# Nanobody substitutions against a Ferrimonas VOC domain-containing protein

Target sequence: MRPRFQAGRHIIIRIPPHEYPGNLSFYRDVLALEEDANYVDQGLGAHCFCFGDKRLVLSEVKTISQLEIWLHVETDNVDDAAFFLATHGVVRRDEIAPLPDNGGFWVCSGSGVIHLIDAMAS

Starting nanobody, numbered sequentially: QVKLEESGGGLVQAGGSLRLSCAASGRTSIIDSMGWFRQTPGKERELVAAIDLEDGSTHYADSVKGRFTISRDNAKSTVYLQMNSLKPEDTAVYYCAALSIIYVEDYWGPGTQVTVSS

Predicted complex (target, then binder):
Amino acid sequence: MRPRFQAGRHIIIRIPPHEYPGNLSFYRDVLALEEDANYVDQGLGAHCFCFGDKRLVLSEVKTISQLEIWLHVETDNVDDAAFFLATHGVVRRDEIAPLPDNGGFWVCSGSGVIHLIDAMAS
Amino acid sequence: QVKLEESGGGLVQAGGSLRLSCAASGRTSIIDSMGWFRQTPGKERELVAAIDLEDGSTHYADSVKGRFTISRDNAKSTVYLQMNSLKPEDTAVYYCAALSIIYVEDYWGPGTQVTVSS
């Protein structure tokens, strides 16, 4: 009864203010990644880059002191995934952020590495 | 989902004032920030003002500093744009926008026309 897991579409890097300009310069100016022109990030606190089949979001967060990585992960069964992860010592962290409306949940693999476990798009 | 609805646009004489409102409904707990953008025909949409919903910090375009104020209603997930000392160059369609960073989603209202006559 092993659920299936696959990468979701989004990678979010949450960055403290002192590191944000350097990170933005690296992706936008040095790597020259294409920005997602349809994402409303200018002035609202984030930049979104095309990153293969993923969207890479850089977000400046004033309340953190160390960089965090938030990853979207998809599963074929969210309830089975929650149970399976719990048997491996990985429990739901419902306090991290508002839950998705399709039964998904958050887990941590380590400090500052957060995962959305969400249902595969049908 | 999140839905945004603007109100308060209209026609006003130069030097006058208007107050725009944007009510957010639905899953408003996922919204990290909100703001106002404006667009004139043939130009790119530009930021006017933004507010971080967690800490209340604000940001303004240089062209509106000192004249426009963004604020929020604690109870209703509504943001306001108070526009004072209006100029003909402020004429545009004004759009409310909201951003959810953790779901990588942005939401837009249908826009409201502001026309400033000389």

Every reported effect and structure was computed by a predictive model rather than measured.

## I30->L, A50->Y and Y103->R

Together, I30->L, A50->Y and Y103->R were predicted to destabilize the complex severely. Binder Y103, in CDR3, had hydrogen-bonded to the backbone of target P98 and packed against P100, W106 and L116. Arginine may suit that nonpolar patch poorly, but the variant could not be placed reliably, leaving the cause unresolved.

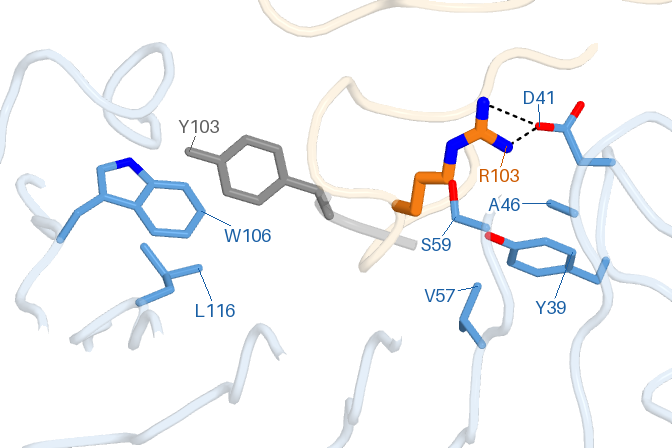
Y103->R near target Y39, W106 and L116, with the old side chain gray, the new one orange and target residues blue. Throughout, dashed lines are the polar contacts of just the one model drawn; the text counts only contacts that most of the models share.

## R27->N

R27->N, in CDR1, left predicted affinity about level. Asparagine kept the hydrogen bond to the target L99 backbone but lost arginine's packing against P100 and D101. Binder Q1 picked up D101, possibly compensating.

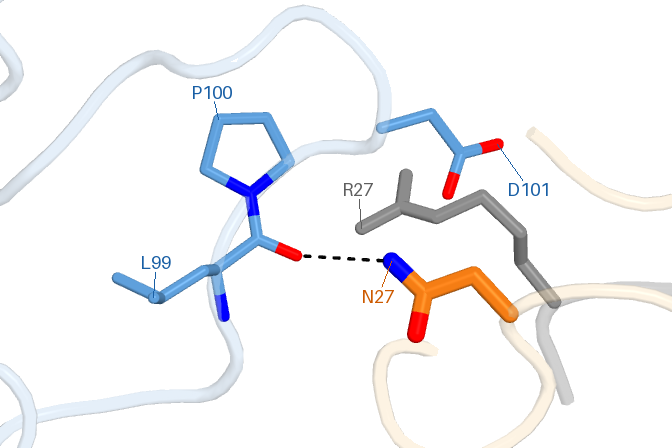
R27->N with target L99, P100 and D101.

## V104->T

The modelled interaction got weaker with V104->T, in CDR3. Valine had rested against target H10, I12, Y39 and V57. Threonine gained a hydrogen bond to H10 and contact with H72 but left Y39 and V57, suggesting that a hydroxyl was a poor exchange for nonpolar packing.

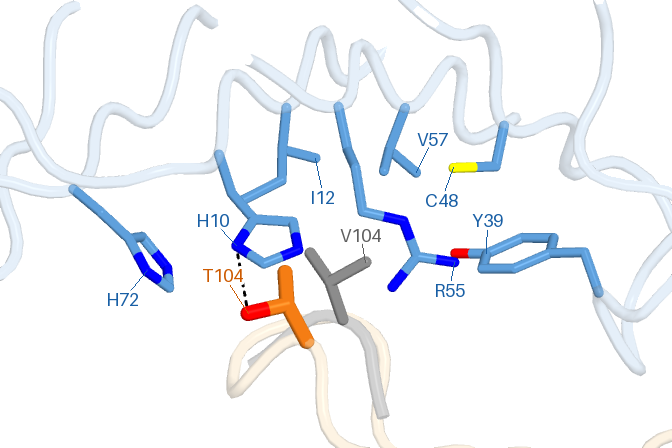
V104->T with target H10, I12, Y39, V57 and H72.

## R27->T, A98->L and Y103->N

Predicted affinity fell sharply when R27->T, A98->L and Y103->N were combined. No dependable binding geometry emerged. Binder A98 had made no consistent target contact, whereas replacing Y103 removed a well-packed ring, a plausible but unisolated cause.

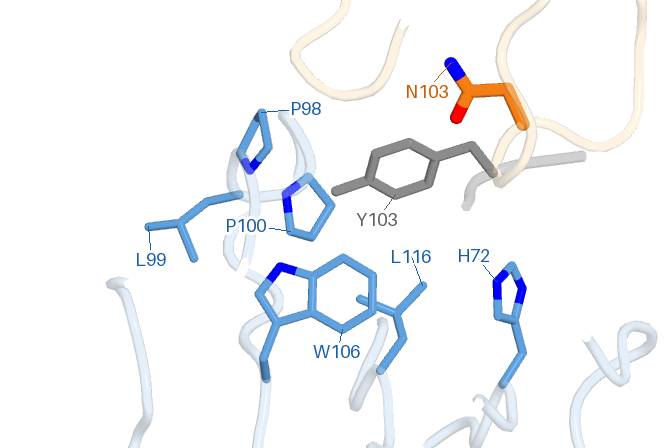
Y103->N, laid onto the earlier design's pose, with target P98, P100, W106 and L116.

## A50->W

A50->W, in CDR2, made little difference to predicted stability. Alanine had only grazed target G43 and L44, while tryptophan packed against V40 and L44. The site evidently had room for a large ring but did not reward it.

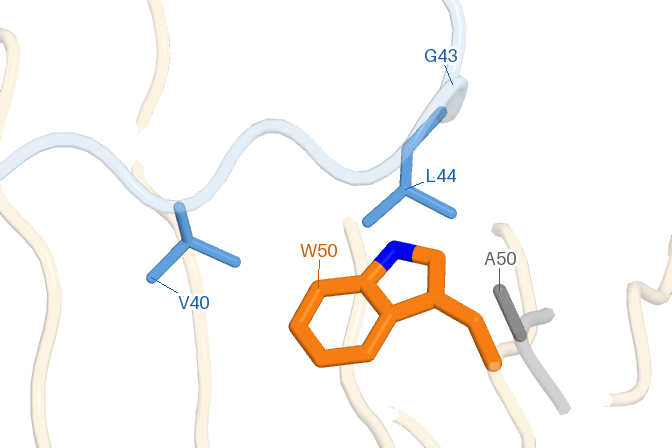
A50->W with target V40, G43 and L44.

## S33->V, I102->T and Y103->M

The combination of S33->V, I102->T and Y103->M was predicted to destabilize the complex. Binder V33 exchanged serine's hydrogen bond to the target L44 backbone for packing. T102 preserved isoleucine's contacts with target W70, W106 and H72, but M103 retained only P100. Either lost hydrogen bond, or the reduced packing at 103, could have contributed.

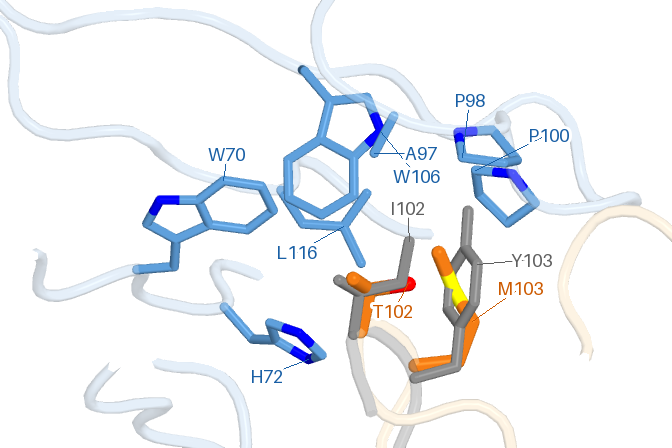
Y103->M and I102->T with target W70, P98, P100 and W106.

## Y103->F, V104->A and D106->R

With Y103->F, V104->A and D106->R, the modelled interaction held roughly steady. Phenylalanine lost the hydrogen bond to target P98 but kept tyrosine's packing and added L99. Binder A104 reached only target H10, and R106 contacted Y39 where aspartate had contacted V40. The tyrosine hydroxyl appeared dispensable in this combination.

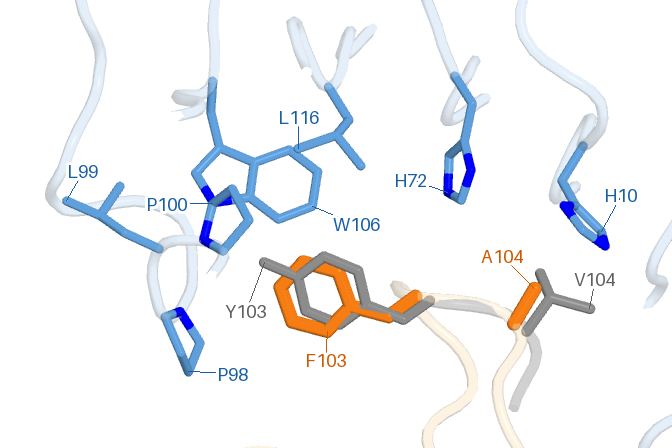
Y103->F and V104->A with target H10, L99, P100, W106 and L116.

## I30->E, A98->S and Y103->M

Predicted affinity was essentially unchanged by I30->E, A98->S and Y103->M. Binder E30 gave up target P98, M103 had no persistent partner, and S98 merely brushed target V40. The binder shifted, gaining contacts with target N38, D41 and L44 that may have offset the losses. The starting design remained the running best.

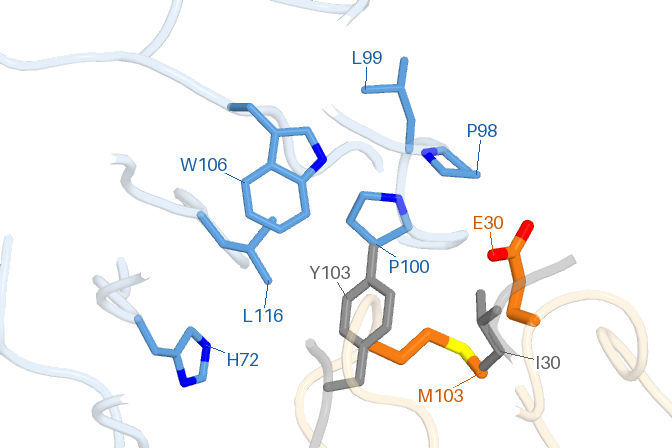
Y103->M and I30->E with target P98, P100, W106 and L116.

## L99->W

L99->W, in CDR3, was predicted to stabilize the complex and became the running best. Leucine had packed against target Y39 and L44. Tryptophan instead lay against Q42 and hydrogen-bonded to the V40 backbone, while binder S29 gained contact with target P98. The indole's combination of a broad face and a hydrogen-bond donor probably suited this partly polar loop.

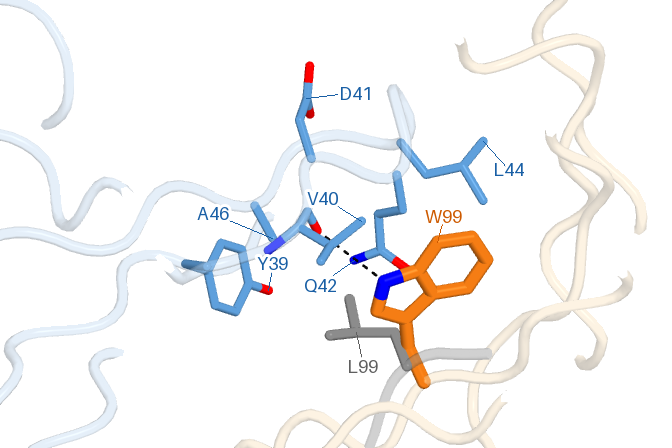
L99->W with target Y39, V40, Q42 and L44.

## V104->M

Adding V104->M to the W99 design scarcely altered predicted affinity. In a shifted pose, methionine kept target H10 and I12, left Y39 and V57, and reached W70, L71, H72, W106 and L116. Its backbone also hydrogen-bonded to H10. Binder S29 and I30 lost target P98, perhaps cancelling the gain, and the substitution was not kept.

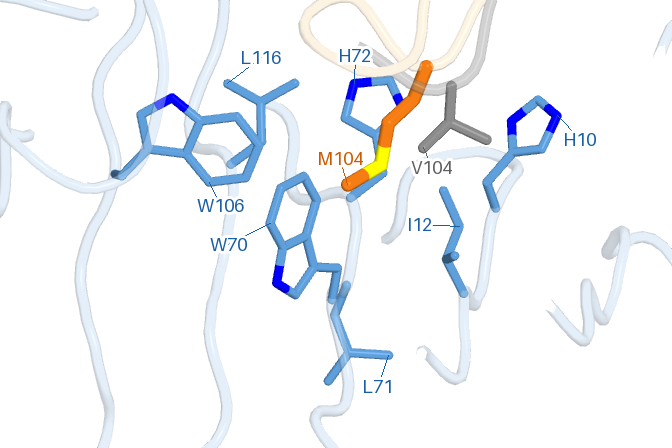
V104->M with target H10, I12, W70 and H72, the old binder laid onto the new pose.

## D52->V, I102->T and V104->F

The modelled interaction weakened under D52->V, I102->T and V104->F. The binder shifted, and F104 contacted the same target residues as methionine had. Binder T102 moved from target W70, W106 and H72 to P98 and P100, while V52 packed more closely against L44. Broad packing at 104 was therefore insufficient, although no single substitution could be blamed.

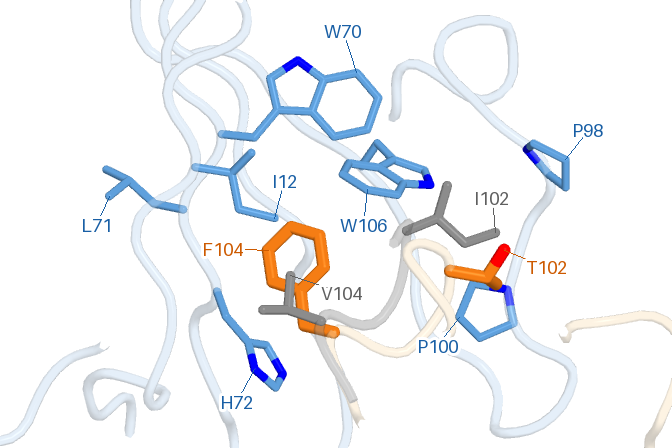
V104->F and I102->T with target W70, H72, P98 and W106, the old binder laid onto the new pose.

## A50->V, D52->L and Y103->S

A large fall in predicted affinity followed A50->V, D52->L and Y103->S. In the altered pose, binder V50 kept target L44 but lost Q42, and L52 skimmed L44 as aspartate had. S103 made no lasting contact, consistent with serine being too short and polar to replace the ring, though its effect was not isolated.

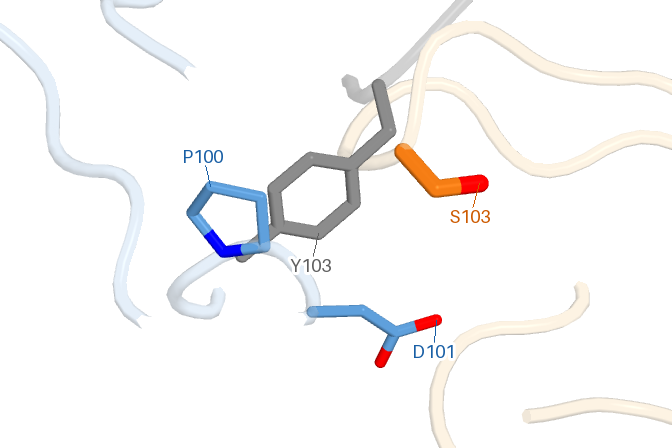
Y103->S with target P100 and D101, the old binder laid onto the new pose.

## V104->A

On its own, V104->A was predicted to destabilize the complex markedly. Alanine kept target H10 but lost I12, Y39 and V57, and binder W99 slipped from target Q42 to D41. A methyl group probably left this site underfilled. The earlier tolerance of A104, alongside binder L99, F103 and R106, suggested that the cost depended on context.

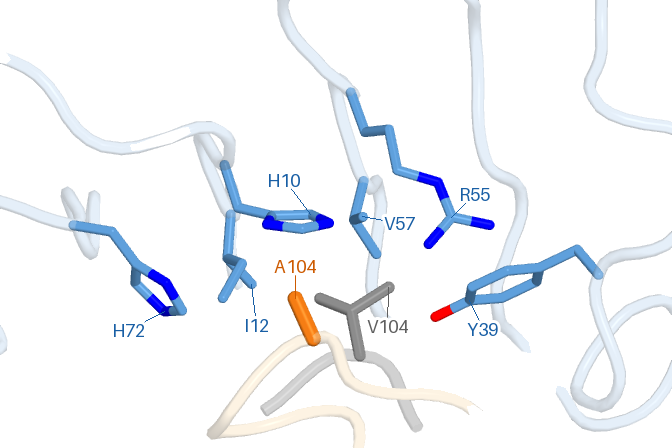
V104->A with target H10, I12, Y39 and V57.

## Y103->L

Y103->L lowered predicted affinity. Leucine still packed against target P100 and W106, but it lost L116 and could not supply the hydrogen bond to P98. In this pose, the shorter side chain apparently covered the patch less well than tyrosine.

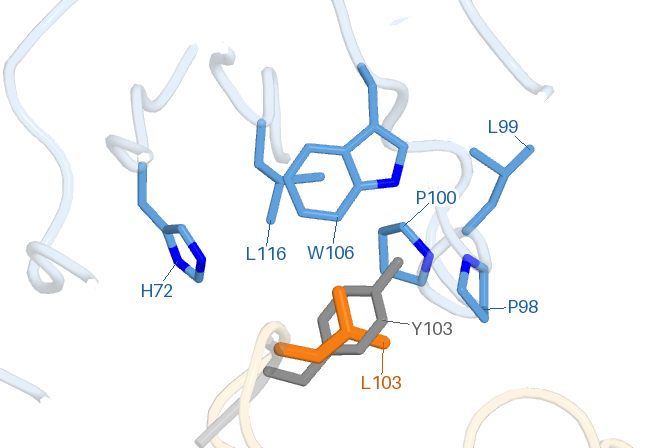
Y103->L with target P98, P100, W106 and L116.

## D52->L

The modelled interaction became much weaker with D52->L alone, in CDR2. Leucine packed against target L44, which aspartate had only grazed, so the contacts did not explain the result. This substitution may also have contributed to the earlier decline with A50->V and Y103->S.

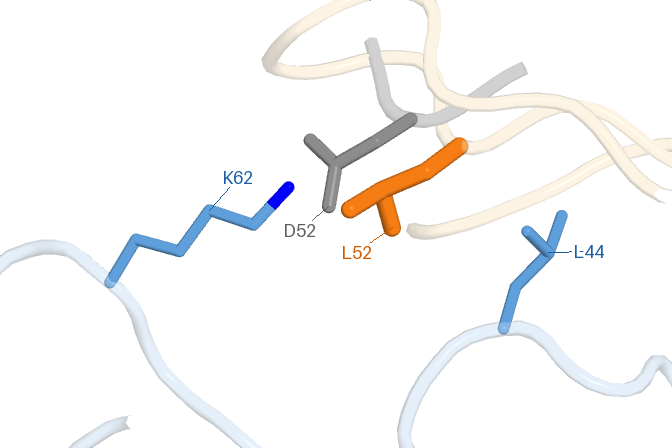
D52->L with target L44 and K62.

## I102->L

Predicted affinity dropped steeply with I102->L, in CDR3. Leucine retained target W70 and the backbone hydrogen bond to H72 but lost W106. Since the two side chains are isomers, shape was the likely issue: branching near the backbone may help this position meet both tryptophans, as threonine had also done in one variant.

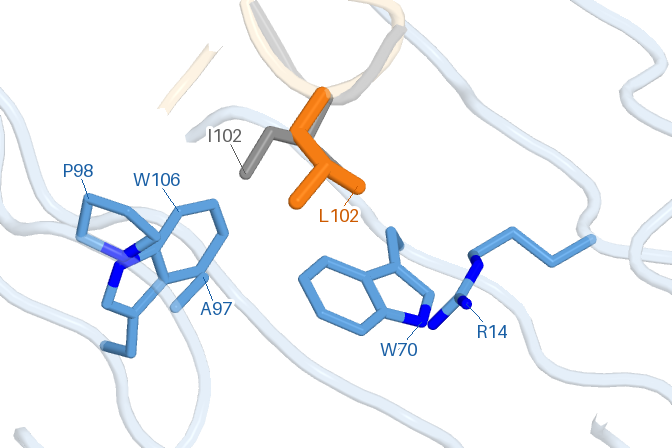
I102->L with target W70, P98 and W106.

## W99->L, Y103->L and V104->M

Combining W99->L, Y103->L and V104->M was predicted to stabilize the complex, giving a new running best. The binder shifted, and its restored L99 packed against target Y39, V40 and D41, giving up tryptophan's hydrogen bond. L103 touched only target P100, while M104 left Y39 and V57 and lay against H10, I12, H72 and L116. Binder D106 gained a salt bridge with target R55, and F37 and H59 gained packing on target N38 and L44, respectively.

Neither Y103->L nor V104->M had helped singly, and the reversion undid an earlier gain. The substitutions therefore appeared to act jointly, perhaps because a smaller residue at 103 let methionine take over target L116.

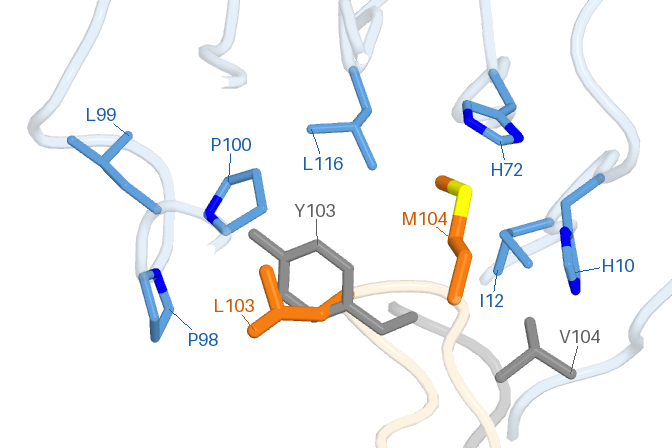
V104->M and Y103->L with target H10, I12, H72, P100 and L116.

## Final design

This last variant was the best overall, with a confidently modelled interface and predicted affinity far above that of the starting design. It differed from the start only by Y103->L and V104->M.

Final sequence: QVKLEESGGGLVQAGGSLRLSCAASGRTSIIDSMGWFRQTPGKERELVAAIDLEDGSTHYADSVKGRFTISRDNAKSTVYLQMNSLKPEDTAVYYCAALSIILMEDYWGPGTQVTVSS

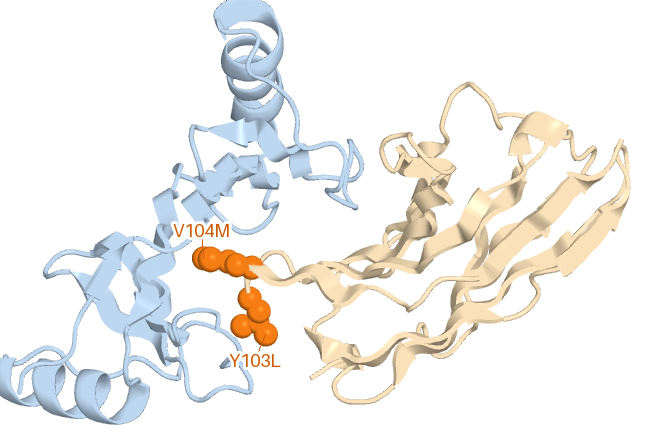
The final complex, with the target pale blue, the binder pale orange and side chains that differ from the start as orange spheres.

## What the predictions favor

The predictions favor a largely nonpolar CDR3 against the target's strands. Binder 102 is best kept as isoleucine, against target W70 and W106. Binder 104 prefers a nonpolar side chain large enough to reach target H10 and I12, and should be chosen together with 103, which covers target P100. Tyrosine with valine served in the original pose, and leucine with methionine in the final one.

Against the target's Y39 to L44 loop, binder 99 favors a large hydrophobic residue: tryptophan with the original pair, leucine in the final combination. Framework F37 and W108 add aromatic packing at target N38. In the final model, binder D106 and R27 form salt bridges with target R55 and D101, although both positions tolerated replacement earlier.

The predictions disfavor leucine at binder 52 or 102, and threonine or alanine alone at 104. Arginine, asparagine and serine at 103 are also suspect, although they were tested only in combinations. Like charges remain close between binder D52 and target D41, and between binder E105 and target D118. Relieving them is not an assured gain: every variant that made position 52 nonpolar lowered predicted affinity, and position 105 was never varied.